Substitutions in an antibody Fv against a LeuA allosteric domain

The target is a Comamonadaceae protein containing the allosteric (dimerisation) domain of 2-isopropylmalate synthase, LeuA.

Target sequence: MSADGGYLGHRLFDAEGGQQGIELRLQGVDGQPQTRRGVGSGPVEAAVAALGLPLRIDSFEQKSLGHGAQAQSLAVIEAAWPGQPGTRFGAALHANTATAAVRAVLSAAARWGESGRKGN

Starting Fv, with VH and VL each numbered sequentially: VH: EVQLVESGAEVKKPGSSVKVSCMASGGSFRKYGFSWVRQAPGQGLEWMGGILAKYGVANYAQKFQGRVTITADASTSTVYMELSSLRSEDTAVYYCARWDPGPFYSFANMYLDVWGQGTTVTVSS VL: QSALTQPASLSGSPGQSITISCSGSSSNILGLYLVSWYQQHPGKAPKLIIYDVSKRPSGVSDRLSGSKSGTTASLTISGLQAEDEADYYCSSTIQLLGLVFGGGTKLTVL

This is the structural model for those sequences.
Amino acid sequence: MSADGGYLGHRLFDAEGGQQGIELRLQGVDGQPQTRRGVGSGPVEAAVAALGLPLRIDSFEQKSLGHGAQAQSLAVIEAAWPGQPGTRFGAALHANTATAAVRAVLSAAARWGESGRKGN
Amino acid sequence: EVQLVESGAEVKKPGSSVKVSCMASGGSFRKYGFSWVRQAPGQGLEWMGGILAKYGVANYAQKFQGRVTITADASTSTVYMELSSLRSEDTAVYYCARWDPGPFYSFANMYLDVWGQGTTVTVSS
Amino acid sequence: QSALTQPASLSGSPGQSITISCSGSSSNILGLYLVSWYQQHPGKAPKLIIYDVSKRPSGVSDRLSGSKSGTTASLTISGLQAEDEADYYCSSTIQLLGLVFGGGTKLTVL
């Protein structure tokens, strides 16, 4: 998989009206940790909001792999960028389902950052 | 009709803190996000951070992380910015401004469409 | 040092058109999708004049237009008038940096 967007960790919290909050720790451009916060209907939407990027999640798939204590969650995110044709995918595998989803968002976002000069 | 009115000018000593308020009028306070932007004398605009009024969720520029706190009080339609450990380089005009984060409460759409009049903070020894 | 680069100053004569550039690096290109422009007269708060690259808020003259190509956004002012003399800032949200302003351009109308 491509770079994970500098993921260092996250914390989920409840927000008003049944919304999901996230506090996302990221490795910044200068190497120092940065915190970004977002709110959404679930961990994926909150993570997108926290990144502050105008990307849209077109699909989200998540499935469990393996059994018992060794079970992993595979999250796959299909994302689109306004004003550009096509989509890009991000994916992550992690024992915790929310963590896999959040890291899949970062995987998708990192792919679009590298291709922003493409025509349309 | 929509207005942001900031608190009055402040003179502070190095090492102290300042808390500037910004009262919004014209309704719908909880719909919006509010940013603080400062401008040192003769310098450009510098974003310090912003908050989603509905949720009290704030993000800060890395330069100010650890020194700035932004809060919102929906009952008074007021946003606050507190800057601690002041130094002479913090002498500036401090503006509050708002944006419409949209239905997904995004920090990406920070078009600052309404601005306060600015609060001058002077830090002198 | 800003992630968005503007010329420090520009000048033009009444009636001319001028273009103010705002350049991001290739690594910051994503921030230029949601570019805004602000005008600031001396002693006044900034005023939003362009949002979402090219849209004008109500009450802003159609002499002001915005565009973007690649990693550069542009503000064009046609038919320069004395009132256009001001400082101009581009702005965009850039991943991991939050809201970023360009360094500003002082426009003088001679």

Nothing here is measured: every structure and every effect on binding comes from a structure prediction model.

1. Q: Is VH N59Q with VL I29H likely to strengthen binding? A: No, it probably weakens it greatly. In the starting design, VH Asn59 in CDR-H2 lies against the target's Arg36 and Arg37 and hydrogen-bonds to the Arg37 backbone, while VL Ile29 has no steady contact. The mutant cannot be placed reliably on the target. Glutamine's extra carbon may push the amide out of register, though the histidine could also be responsible.

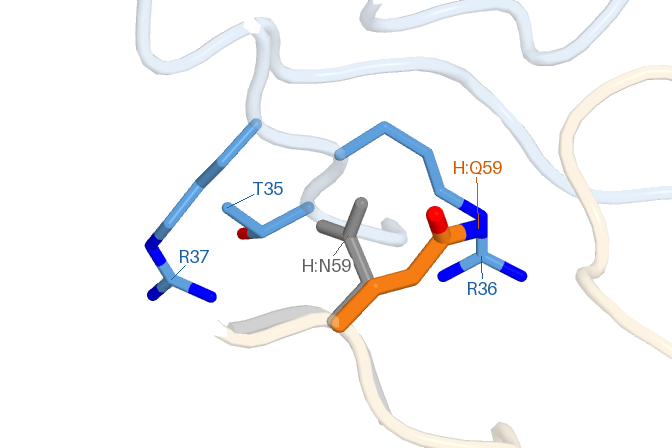
VH N59Q overlaid on the earlier pose near target Thr35, Arg36 and Arg37, with the old side chain gray, the new one orange and the target blue. The close-ups each come from a single predicted structure, whose polar contacts are dashed; only those that persist from model to model count as bonds in the text.

2. Q: Are VH K54I and VH Y55F worth making? A: Probably not; binding is predicted to fall sharply. In CDR-H2, VH Lys54 grazes the target's Glu16, and VH Tyr55 covers its Ala15, Glu16, Gln19 and Val39. The model finds no dependable arrangement for the mutant. Losing a positive charge and a hydroxyl beside an acidic residue may be the problem.

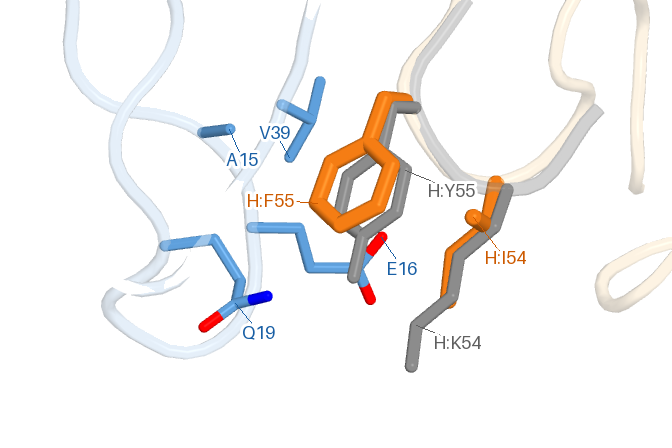
VH K54I and Y55F overlaid on the earlier pose near target Ala15, Glu16, Gln19 and Val39.

3. Q: How would binding shift if the binder took on VH V57T and VH A108H? A: It would likely weaken a great deal. VH Val57 sits against the target's Phe13, Arg37 and Val39, and VH Ala108 in CDR-H3 meets its Gly52 and Leu53. The mutant's position is uncertain. Threonine brings a hydroxyl to a largely greasy contact, and histidine may be too big for alanine's space.

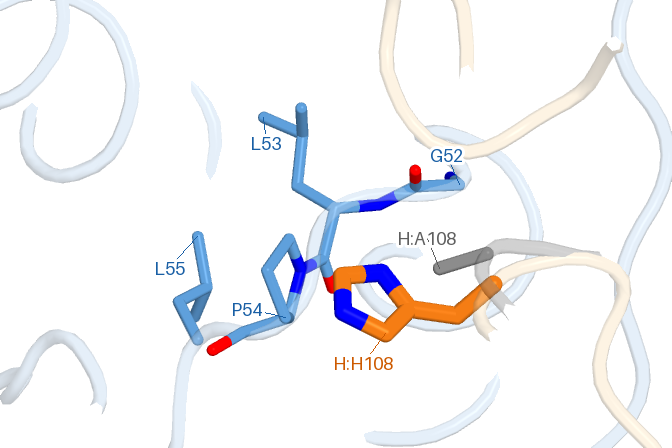
VH A108H overlaid on the earlier pose near target Gly52, Leu53, Pro54 and Leu55.

4. Q: Does the mutant with VH A108L and VL L96V gain or lose affinity compared with the running best? A: It is predicted to lose a lot. VL Leu96 in CDR-L3 touches the target's Leu26 and Val29, and its backbone hydrogen-bonds to target Gln34 and Arg36. No trustworthy complex emerges. Valine shortens that side chain's reach, and a second bulky replacement for VH Ala108 suggests crowding near target Gly52.

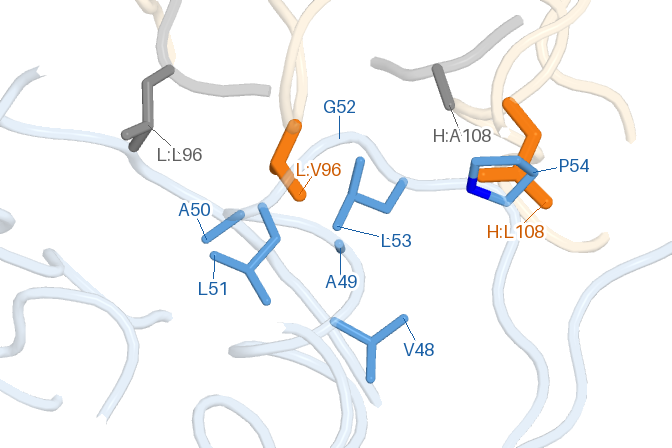
VH A108L and VL L96V overlaid on the earlier pose, with target Val48 through Pro54.

5. Q: Should VH F107L with VL L30A be considered a downgrade? A: Yes, a large predicted downgrade. VH Phe107 only brushes the target's Arg37, Ala49 and Gly52, and VL Leu30 in CDR-L1 only brushes its Trp81, Trp112 and Gly113. Such light contacts do not explain why the model can no longer place the binder. One of these hydrophobic residues may support the shape of its loop.

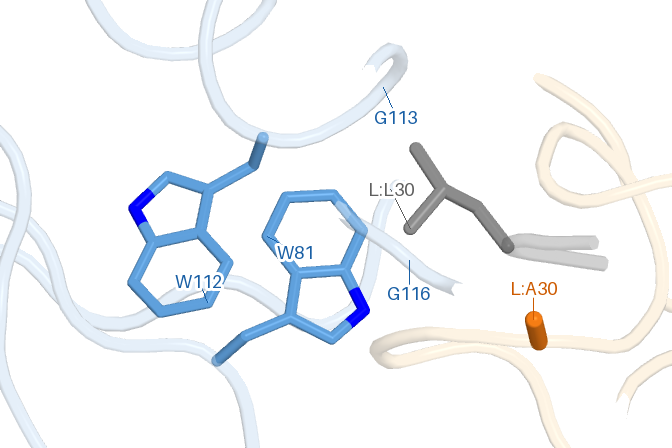
VL L30A overlaid on the earlier pose near target Trp81, Trp112, Gly113 and Gly116.

6. Q: Does the mutant with VL G31A and VL Q95Y bind more tightly than the running best? A: Yes, more tightly, the model predicts. VL Gln95 in CDR-L3 touches the target's Leu53, and tyrosine reaches its Leu51 as well. An aromatic ring plausibly suits these leucines better than an amide does. VL position 31 has no steady contact before or after, although alanine might stiffen CDR-L1. Both substitutions carry forward.

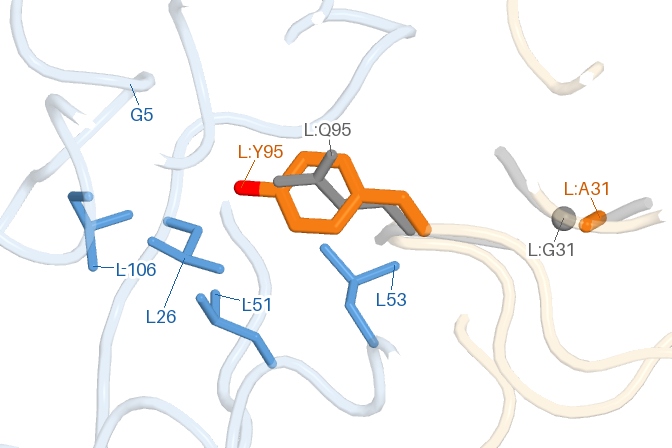
VL Q95Y and G31A, with target Gly5, Leu26, Leu51, Leu53 and Leu106.

7. Q: Is VH N59E with VL Y95V likely to strengthen binding? A: No, it probably weakens it severely. The substitutions remove the VH Asn59 amide that bonds to the target's Arg37 backbone and the VL Tyr95 ring beside its Leu51 and Leu53. The mutant has no reliable docking. Glutamate might seem a good partner for nearby arginines, but it cannot donate a hydrogen bond, and valine may fall short of the leucines.

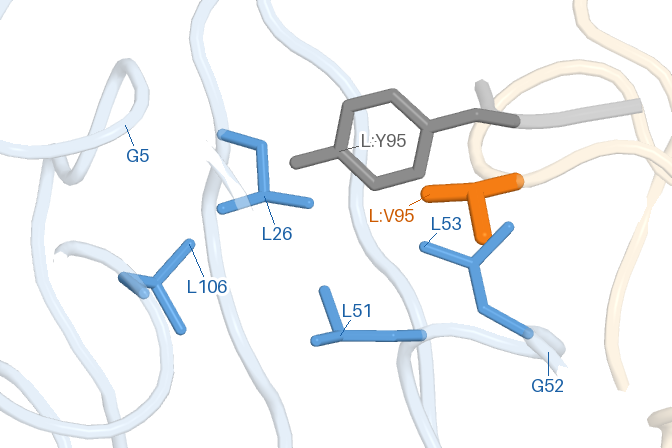
VL Y95V overlaid on the earlier pose near target Gly5, Leu26, Leu51, Gly52, Leu53 and Leu106.

8. Q: Are VH F104R and VL L97E worth making? A: Probably, yes. A gain in binding is predicted. VH Phe104 in CDR-H3 only skims the target's Val39 and Ala49, whereas arginine hydrogen-bonds to its Leu55 backbone. VL position 97 stays in light contact with target Arg36, where a negative charge may help. Elsewhere, VH Gln62 trades contact with target Gln34 for a bond to the target's Pro33 backbone, VH Ser106 meets target Ala49, and VH Tyr105 leaves target Val39. Neither substitution can be credited alone, and both join the running best.

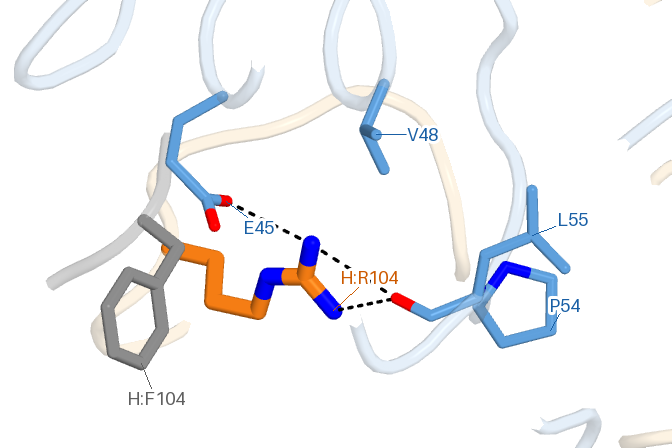
VH F104R, with target Glu45, Val48, Pro54 and Leu55.

9. Q: How would binding shift with VH Y55M and VL S26Q? A: It would probably not shift. VH Met55 keeps the tyrosine's contacts with the target's Glu16, Gln19 and Val39, losing Ala15, while VH Tyr105 picks up target Gln19 and Val39. VL position 26 remains at the fringe. A long, flexible side chain seems able to stand in for the ring, but the running best stays as it is.

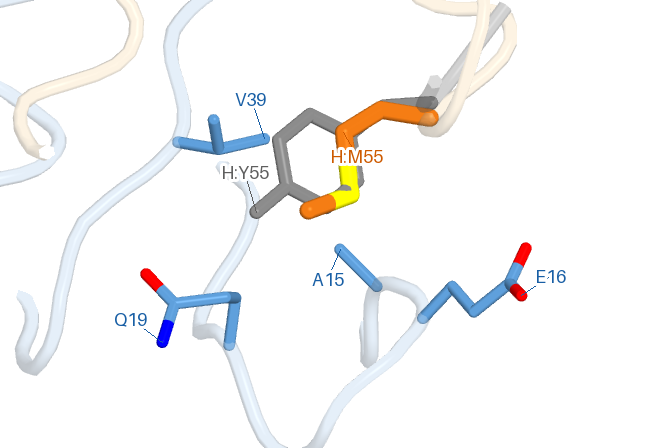
VH Y55M, with target Ala15, Glu16, Gln19 and Val39.

10. Q: Does the mutant with VL Y33V and VL L96S gain or lose affinity? A: It loses affinity in the prediction. VL Val33 in CDR-L1 keeps the tyrosine's contacts with the target's Pro54 and Pro82 and adds its Trp81. VL Ser96 gives up the leucine's contacts with target Gly28 and Val29, and its backbone bond moves from target Gln34 to Arg36. The lost nonpolar contact is a plausible cause, despite new hydrogen bonds elsewhere.

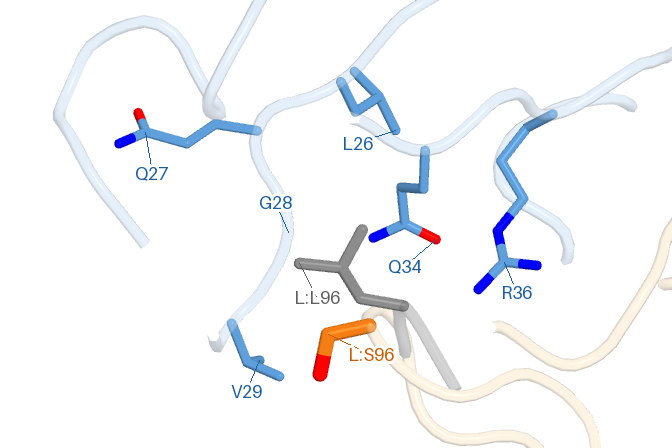
VL L96S, with target Leu26, Gln27, Gly28, Val29, Gln34 and Arg36.

11. Q: Should VH R104K with VL S27R be considered a downgrade? A: No, it is predicted to be essentially a lateral move. VH Lys104 loses the bond to the target's Leu55 backbone and merely grazes its Val39, and VL position 27 has no steady contact either way. The arginine's hydrogen bond therefore looks dispensable. The running best is unchanged.

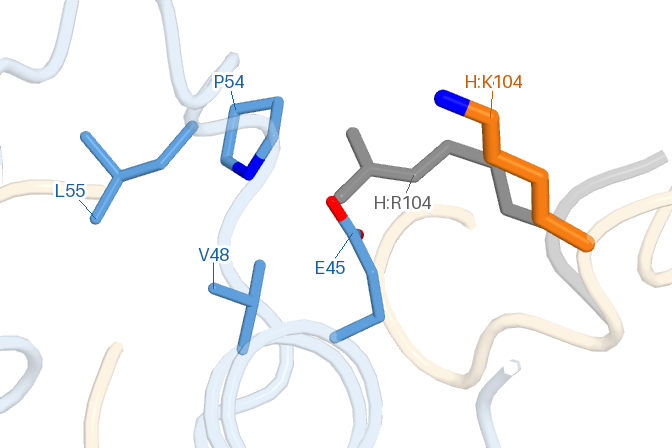
VH R104K, with target Glu45, Val48, Pro54 and Leu55.

12. Q: Does the mutant with VH Y55Q and VL L96S bind more tightly than the running best? A: No, less tightly, according to the model. Of the tyrosine's target partners, VH Gln55 keeps only Val39. VL Ser96 again lets go of the target's Gly28 and Val29. Its presence in two weaker mutants casts suspicion on it, though the thinner contact at VH position 55 may also count.

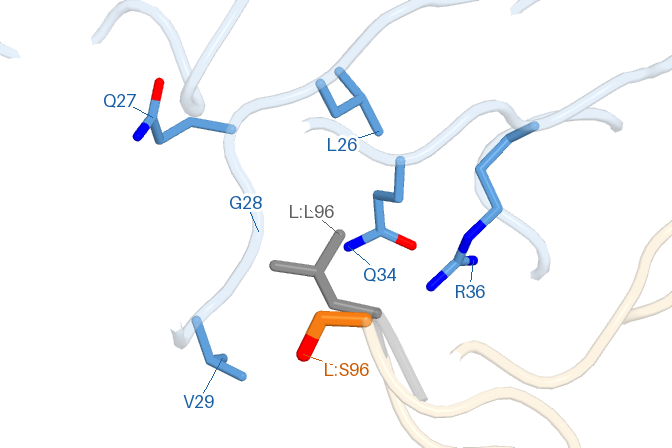
VL L96S, with target Leu26, Gln27, Gly28, Val29, Gln34 and Arg36.

13. Q: Is VL Y95E with VL L96G likely to strengthen binding? A: No, it probably weakens it substantially. VL Glu95 still meets the target's Leu53 and also touches its Met1, placing a charge against nonpolar side chains. VL Gly96 keeps the backbone bond to target Gln34 but loses contact with target Gly28 and Val29. That bond apparently cannot make up for stripping CDR-L3 of two hydrophobic side chains.

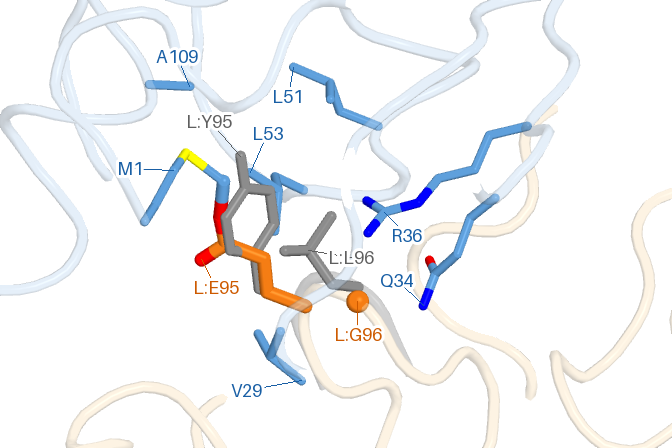
VL Y95E and L96G, with target Met1, Val29, Gln34, Arg36, Leu51, Leu53 and Ala109.

14. Q: Are VL L30S and VL G98Q worth making? A: Probably not; binding is predicted to fall steeply. In the running best, VL Leu30 rests against the target's Trp81, and VL Gly98 lightly touches its Arg36. The model cannot settle on a complex. Serine offers the tryptophan little nonpolar surface, and replacing glycine may strain CDR-L3.

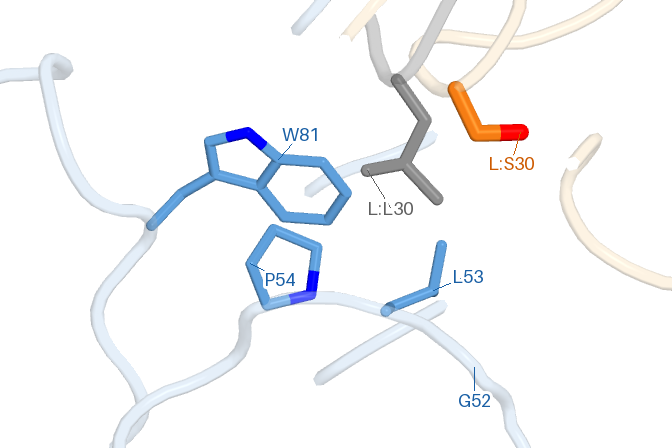
VL L30S overlaid on the earlier pose near target Gly52, Leu53, Pro54 and Trp81.

15. Q: How would binding shift with VH N59V and VL L30G? A: It would likely weaken greatly. Valine cannot make the VH Asn59 side chain's hydrogen bond to the target's Arg37 backbone, and glycine leaves no side chain to meet its Trp81. Placement again becomes unreliable, as in every mutant that alters either position.

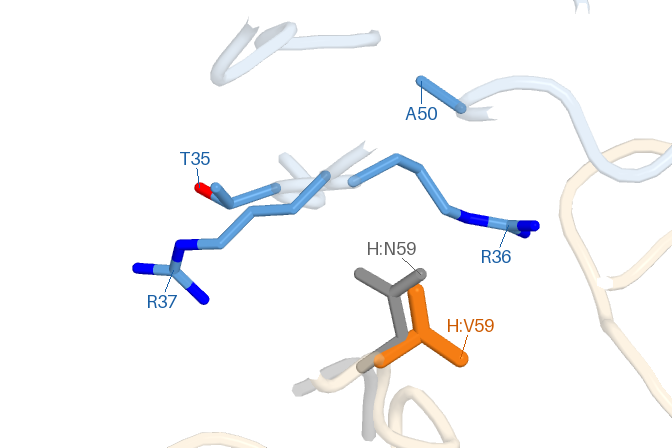
VH N59V overlaid on the earlier pose near target Thr35, Arg36, Arg37 and Ala50.

The best design overall is mutant 8, carrying VH F104R and VL G31A, Q95Y and L97E. It is predicted to bind far better than the start, with a confidently modelled interface.

Final sequence: VH: EVQLVESGAEVKKPGSSVKVSCMASGGSFRKYGFSWVRQAPGQGLEWMGGILAKYGVANYAQKFQGRVTITADASTSTVYMELSSLRSEDTAVYYCARWDPGPRYSFANMYLDVWGQGTTVTVSS VL: QSALTQPASLSGSPGQSITISCSGSSSNILALYLVSWYQQHPGKAPKLIIYDVSKRPSGVSDRLSGSKSGTTASLTISGLQAEDEADYYCSSTIYLEGLVFGGGTKLTVL

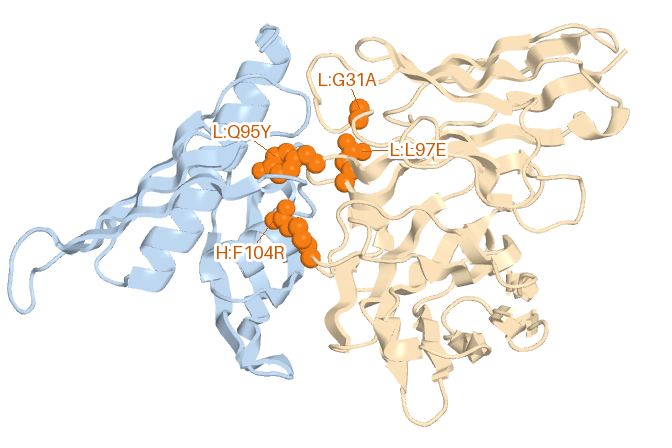
The final complex, with the target pale blue, the binder pale orange and side chains that differ from the start as orange spheres.

So what does this target want? Every mutant carries two substitutions, so preferences at single positions are inferences. Along the target strand bearing Arg36, Arg37 and Val39, the predictions favor asparagine at VH 59, nonpolar valine at VH 57, and tyrosine or methionine at VH 55. The VH Ala58 backbone bond to target Arg37 and the VH Arg30 salt bridge to target Glu16 appear in both starting and final designs, though neither residue is varied.

On the target's nonpolar surfaces, the predictions favor tyrosine at VL 95 against Leu53, leucine at VL 96 against Gly28 and Val29, and leucine at VL 30 against Trp81. VH 108, beside target Gly52, seems to need a small residue, while arginine or lysine serves at VH 104, alongside glutamate at VL 97. The changes to avoid, by these predictions, are replacing VH Asn59, enlarging VH Ala108, shrinking VL Leu30 or Leu96, and putting a short or acidic side chain at VL 95.